# A helical minibinder on the sheet of S-adenosylmethionine decarboxylase

A β-sheet face is a demanding surface to bind, because its nonpolar, polar and charged side chains stand in neighbouring rows. A binder has to cover the oily ones without leaving the others buried and unpaired. Here the sheet belongs to a bacterial S-adenosylmethionine decarboxylase, and the binder is a 67-residue minibinder with two helices joined by a loop.

Target sequence: MPYKRIVIDGVRHYGKHVILTASGCNAALLEKVKIADFCRDMVKRIDMVAFGEPFVERFGDGDEVGISAVQLIQTSAITIHTNDEARDMYLDVFSCKDFEADAVVQAVKDWFAPAGIESQTLLRK

Starting binder: HNHEEELALERALEDFHAAFMRLFRRDAEVLRTGSAGDPVAVEEIEEDDADLLRAFARVQEAQAALQ

Backbone model:
């Protein structure tokens, strides 16, 4: 199964998925340009090759106003959703190429200085 | 032409936003389930991801139609 290139404890997987939430983020979270630049930086930190530009748009009304973003990567995707009022960030990084979950966590800390972070790494068979 | 294409883009963006709302509610459940030590159903995660990416492709198509 050569397409399953992620090997952990002798078991081959086709994908690694980091699901992360960050709370109490700084004001960079409110800026579409900052979110786009974060996507570009994340692609570099996880040693990937972007497929096109980041898509970044505002959505919602009232207390649900936020920013949604997608950065495609050749075999992968980064997806982001935010809430302006709560300063919450929801981040998904899925890739068929292995990457360091700690690099994802550190990028979020560097850009948004959150008060809290939770994450889980999933392996896809 | 422009008006119909702008309405199509608006609807694609609404569908995409709705798909994102389902995705982040899924993420909250995955984090809660993993913290409780329960197994996570990867097949359902793959379907949610595919739904989001299909909705995104429709946004891209609608944006291209405005060119």
């Amino acid at each position: 199964m050569p397409y399953k290139r992620i090997v952990i404890d002798g078991v081959r997987h086709y994908g690694k998925h980091v699901i992360l939430t960050a709370s109490g983020c700084n004001a960079a979270l409110l800026e579409k340009v900052k979110i786009a630049d974060f996507c570009r930086d994340m692609v570099k930190r996880i040693d990937m090759v972007a497929f096109g530009e980041p898509f970044v748009e505002r959505f919602g009304d009232g207390d649900e106003v936020g920013i949604s973003a997608v950065q495609l990567i050749q075999t992968s995707a980064i997806t982001i959703h935010t809430n302006d009022e709560a300063r919450d960030m929801y981040l998904d990084v899925f890739s068929c190429k292995d990457f360091e979950a700690d690099a994802v966590v550190q990028a979020v800390k560097d850009w948004f200085a959150p008060a809290g972070i939770e994450s889980q790494t999933l392996l896809r068979k | 032409h422009n008006h119909e294409e702008e309405l199509a883009l608006e609807r694609a963006l609404e569908d995409f936003h709705a798909a994102f709302m389902r995705l982040f509610r899924r993420d909250a459940e995955v984090l809660r389930t993993g913290s409780a030590g329960d197994p996570v159903a990867v097949e359902e995660i793959e379907e949610d991801d595919a739904d989001l990416l299909r909705a995104f492709a429709r946004v891209q198509e609608a944006q291209a139609a405005l060119q």

All structures and binding effects here are computed and would need experimental confirmation. Mutations are always in the binder, and each variant is compared with the baseline, the best design up to that point.

## The loop and the charged patch

G34L adds a side chain in the loop, where glycine only grazes target Q120. The mutation is predicted to make the binder superior to the starting design. L34 rests against target Q120 and L122, and binder S35 gains a hydrogen bond to target E118, while binder V42 leaves target R124. In this background, the extra loop contacts may explain the gain. G34L enters the baseline.

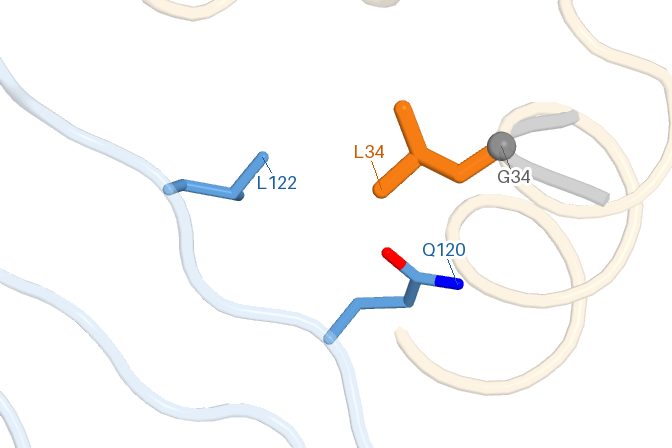
G34L beside target Q120 and L122, with the old residue in gray, the new one in orange and target residues in blue. These views use one predicted model apiece and draw its polar contacts as dashes; only those that persist from model to model count as bonds in the text.

D49S, in helix 2, replaces an aspartate that touches target F94 and forms a salt bridge with target R124. It renders the modelled binder less sticky toward the target. Serine only brushes target H17 and D92. Binder E46 trades its hydrogen bond to target Y14 for a salt bridge with R124, and binder R26 loses its bridge to D92. The rearranged polar network is probably less favorable, and D49 stays.

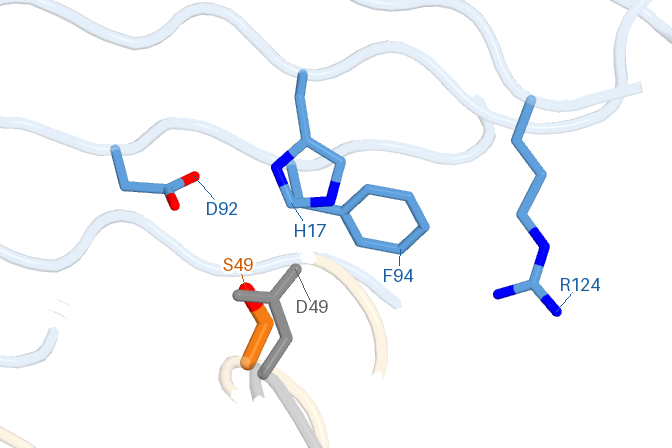
D49S with target H17, D92, F94 and R124.

## Helix 1 across the sheet

F20M and F24H change two rings on helix 1. Binder F20 covers target S68, A69, V70, T79, I80 and H81, and binder F24 meets target H81 and Y90. Against the baseline, computed binding is better. M20 keeps contact with S68, T79 and H81, while H24 hydrogen-bonds to T79 and lies against target H81, Y90 and L91. Either the flexible methionine or the polar histidine could suit this partly polar patch, and this variant cannot separate them. Both are carried forward.

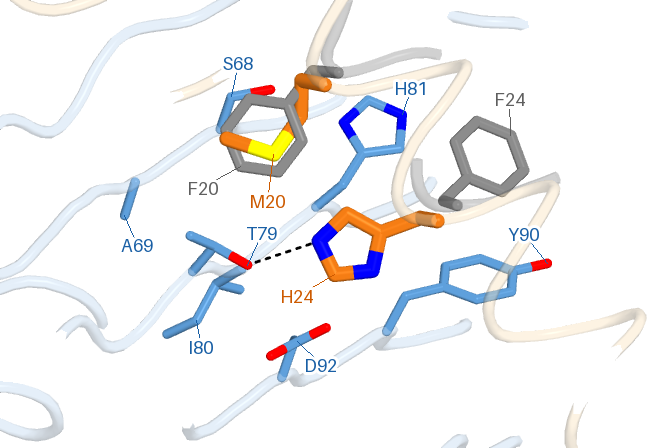
F20M and F24H with target S68, A69, T79, I80, H81, Y90 and D92.

The next variant combines F16V and L31K. Binder F16 sits among target F55, F59 and V70, and binder L31 lies over target I19, T21, S119 and Q120. The pair is expected to leave the binder far less able to bind. No reliable bound arrangement emerges, so new contacts cannot be assigned. Loss of the ring, a charge near I19, or both could be responsible.

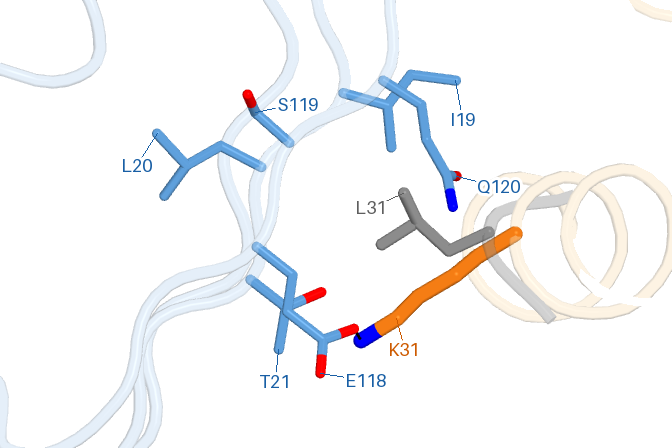
The L31K site with target I19, L20, T21, E118, S119 and Q120.

L13A shortens a leucine that touches target F59, and F16I accompanies it, removing the ring next to target F55, F59 and V70. After these mutations, predicted affinity is far lower. Again the binder cannot be placed with confidence. Both mutations take bulk from the same nonpolar patch, which plausibly leaves it poorly covered.

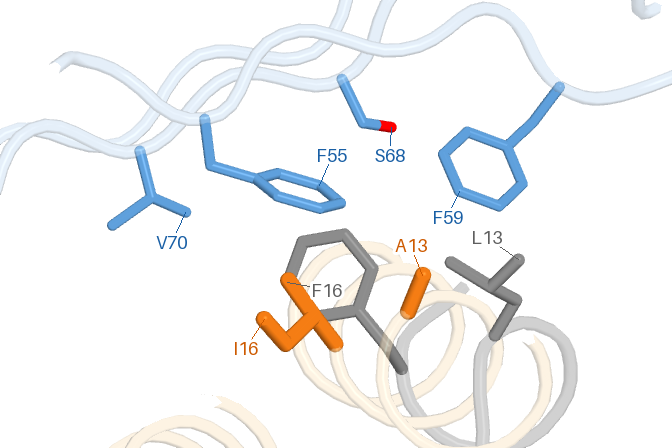
The L13A and F16I sites with target F55, F59, S68 and V70.

H24F restores phenylalanine where histidine hydrogen-bonds to target T79 and contacts target H81, Y90 and L91. The binder's modelled grip stays about as it was. F24 spreads over target T79, I80, H81, Y90, L91 and D92, while binder L31 loses target T21. The hydrogen bond thus appears replaceable, which points to F20M as the likelier source of the earlier gain. The baseline keeps H24.

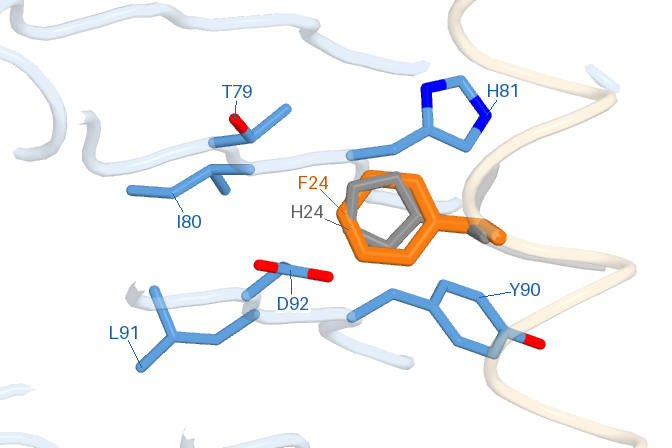
H24F with target T79, I80, H81, Y90, L91 and D92.

F16V is now paired with L34K, altering both the ring on target F55, F59 and V70 and the loop leucine on target Q120 and L122. The variant is predicted to be far inferior to the baseline. V16 scarcely reaches F55, and K34 only skims Q120. New contacts, including binder L13 with F55 and binder V30 with L122, apparently cannot make up for the lost packing. The cost cannot be divided between the mutations.

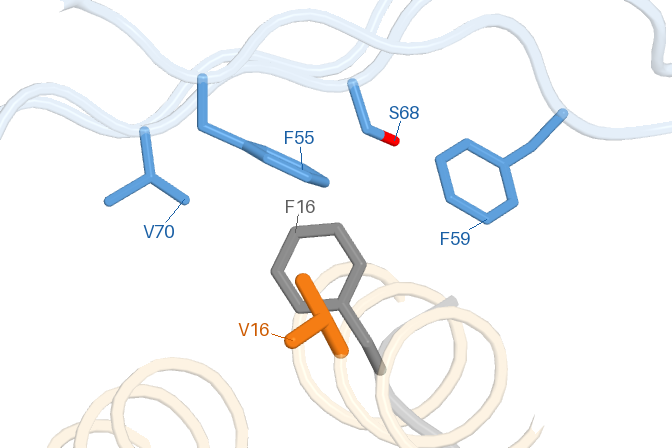
F16V with target F55, F59, S68 and V70.

D27G removes a helix 1 aspartate that leans on target I19 and lies near the like charge of target D92. It renders the computed binder no more or less sticky. Glycine makes only marginal contact with target I19 and Y90. Binder L23, I45 and L53 gain contacts with target Y90, I19 and A77, respectively, but binder E46 and D49 lose their polar links to target Y14 and R124. Relief of repulsion and new packing may offset those losses. D27 is retained.

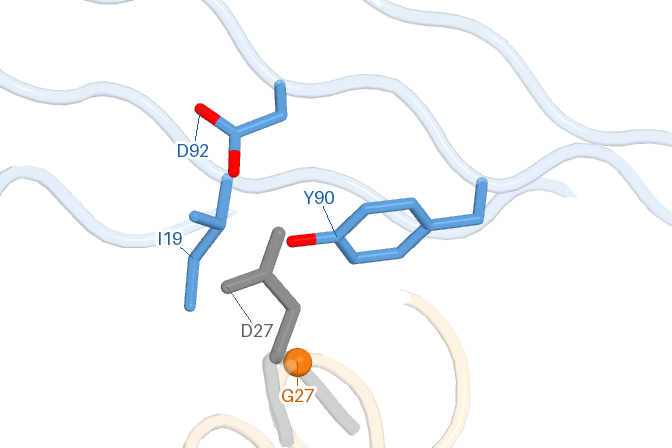
D27G with target I19, Y90 and D92.

## The flanks of the interface

L53V shortens a helix 2 leucine that only lightly meets target L72 and A77. Relative to the baseline, predicted binding is worse. Valine has no persistent target contact, but so small a change explains little. Its β-branched side chain may be less suited to the helix.

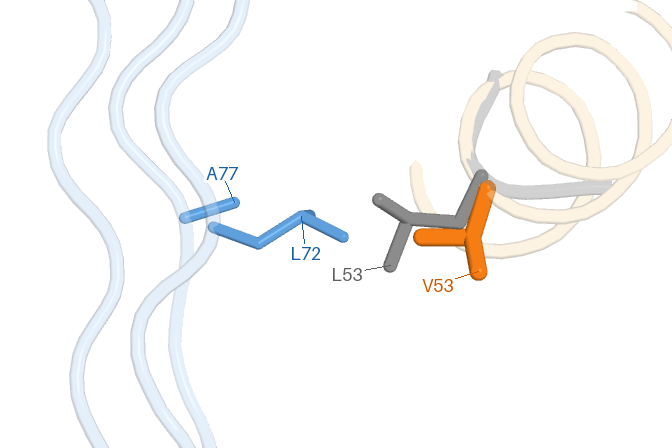
L53V with target L72 and A77.

L31F enlarges the helix 1 residue lying over target I19, T21, S119 and Q120. The variant is expected to be about as able to bind as the baseline. The ring also reaches target L20 and E118, and binder D49 and L53 gain contact with target F94. Leucine perhaps already supplies the useful burial here, and it stays.

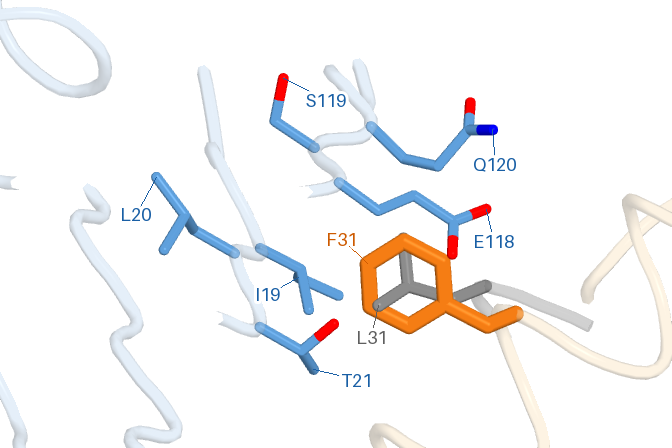
L31F with target I19, L20, T21, E118, S119 and Q120.

H17T replaces a helix 1 histidine resting against target F59. Afterward, computed affinity is about the same. Threonine also meets F59, suggesting that this contact does not require a ring. The mutation is not adopted.

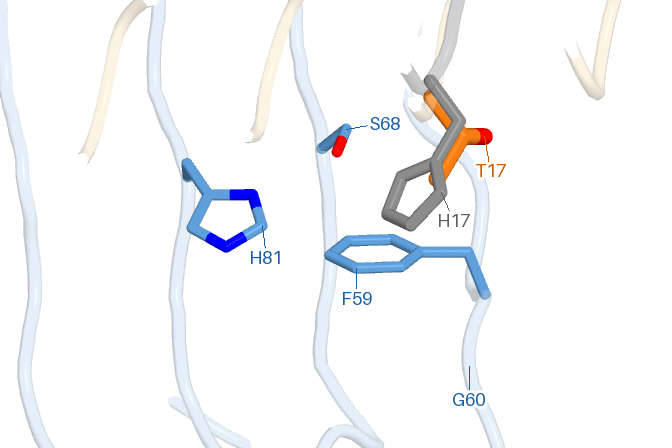
H17T with target F59, G60, S68 and H81.

## The aromatic patch and its neighbours

F16M and F56I alter both helices. Binder F16 contacts target F55, F59 and V70, while binder F56 contacts target F55, V70 and L72. The predicted grip is greatly loosened. M16 retains only F55, and I56 keeps V70 and L72. Binder H17 gains a hydrogen bond to target S68, but binder M20 loses target H81. Both replacements are nonpolar, so size and shape probably matter here as well as hydrophobicity.

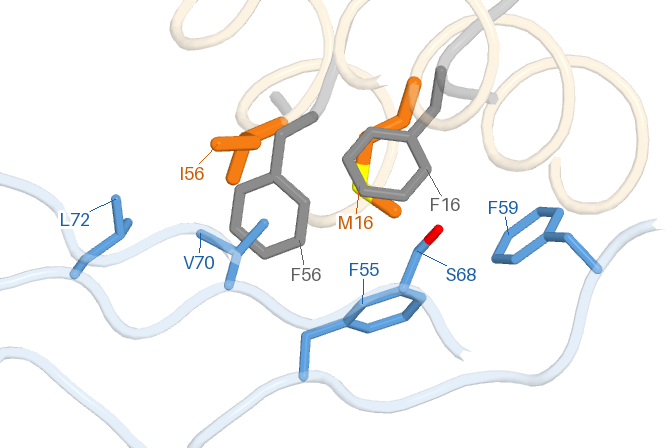
F16M and F56I with target F55, F59, S68, V70 and L72.

L13P and L23F replace helix 1 leucines that touch target F59 and D92, respectively. In predicted binding, the result is far inferior to the baseline. Proline hardly reaches F59, whereas F23 still contacts D92. Binder L31 and E46 also lose target T21 and Y14. Proline lacks a backbone NH and may distort the helix, although its effect is not isolated.

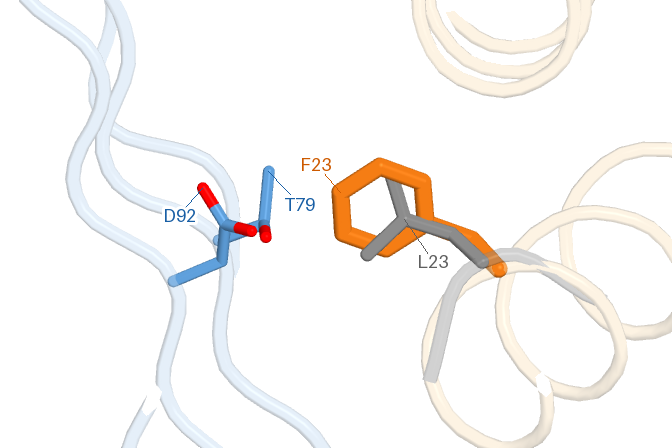
L23F with target T79 and D92.

F16E puts a carboxylate in place of the ring on target F55, F59 and V70, and L31I reshapes the residue on target I19, T21, S119 and Q120. Together they render the modelled binder less sticky. E16 merely grazes V70, while I31 contacts target I19, L20, T21, E118 and Q120. Lost aromatic packing is the likelier cause. The contacts do not explain why the penalty is milder than in the other F16 variants.

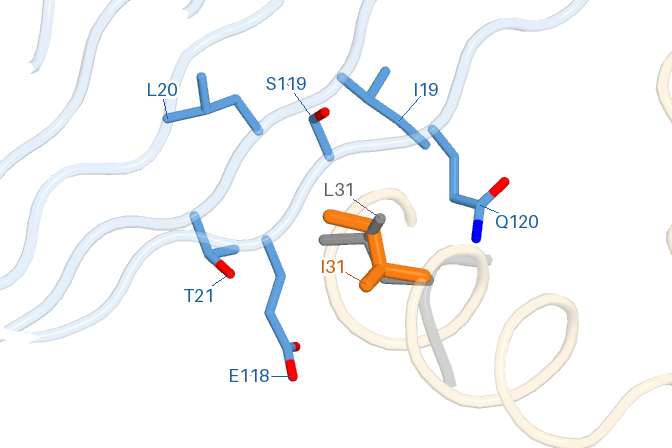
L31I with target I19, L20, T21, E118 and Q120.

## From the loop along helix 2

L34G returns the loop position to glycine, removing the leucine on target Q120 and L122. Compared with the baseline, computed binding is better. G34 just brushes Q120. Binder H24 leaves target H81, settles against target T79 and I80, and hydrogen-bonds to the backbone of target Y90. The opposite mutation is favored before M20 and H24 are present, so the preference seems to depend on context, perhaps because a flexible loop lets the altered helix seat differently. L34G joins the baseline.

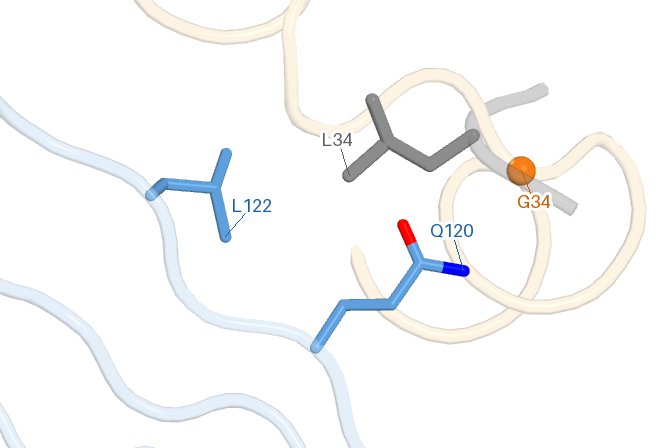
L34G with target Q120 and L122.

E46D and F56Q both lie in helix 2. Binder E46 hydrogen-bonds to target Y14 and forms a salt bridge with target R124, while binder F56 covers target F55, V70 and L72. This variant is expected to be far less able to bind. D46 scarcely reaches R124, Q56 keeps only V70, and binder H24 loses its newly gained contacts. The shorter acid, the polar replacement for the ring, or both may be at fault.

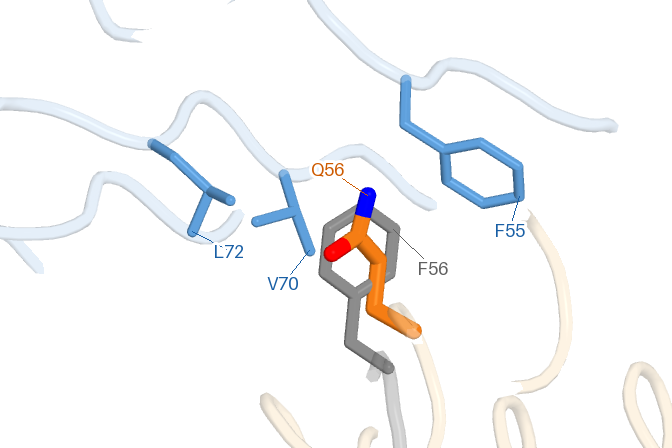
F56Q with target F55, V70 and L72.

L52R introduces a long, charged side chain where leucine meets target T79. After this mutation, predicted affinity is far lower, and the model finds no dependable binding position. Arginine is probably hard to accommodate or solvate here, though there are no new contacts to confirm it.

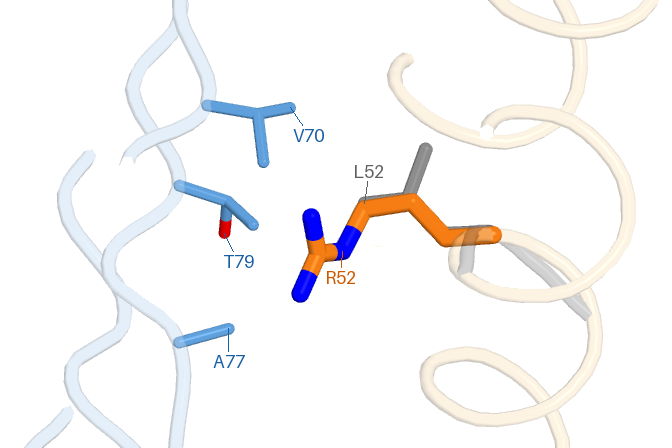
L52R laid onto the earlier design's pose, with target V70, A77 and T79.

F56V alone replaces the ring lying against target F55, V70 and L72. The binder's computed grip is thereby much loosened. Valine touches only V70, and farther along the helix, binder I45 and E46 lose target L122 and Y14. This isolates position 56 and suggests that it needs a large side chain to span the nonpolar patch, consistent with the variants containing isoleucine or glutamine there.

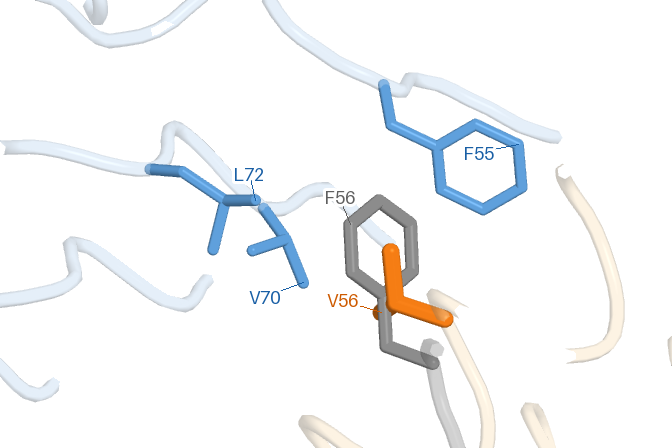
F56V with target F55, V70 and L72.

## The interface as a whole

The best design is the baseline reached with L34G. It differs from the start only by F20M and F24H, and is predicted to bind far better, with a confidently modelled interface.

Final binder: HNHEEELALERALEDFHAAMMRLHRRDAEVLRTGSAGDPVAVEEIEEDDADLLRAFARVQEAQAALQ

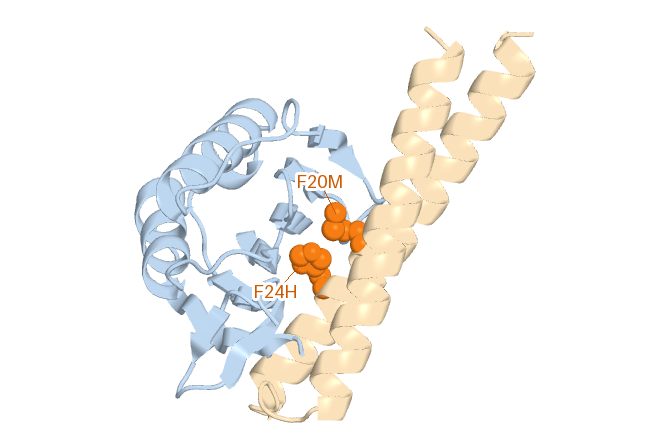
The final complex, with the target in pale blue, the binder in pale orange and the changed side chains, M20 and H24, as orange spheres.

The predictions favor phenylalanines at binder positions 16 and 56, supported by L13, over target F55, F59, V70 and L72. The evidence is direct for F56, whereas F16 and L13 change only alongside other mutations. Near target T79 and H81, they favor methionine at binder position 20, with either histidine or phenylalanine at 24. They also favor keeping the binder's acidic D49, and possibly E46, near target R124, and its leucines at 52 and 53.

Binder positions 17, 27 and 31 tolerate threonine, glycine and phenylalanine, respectively, and glycine is preferred to leucine at 34 once M20 and H24 are present. The predictions argue against shrinking the aromatic anchors or making them polar, against arginine at 52, and probably against proline in helix 1.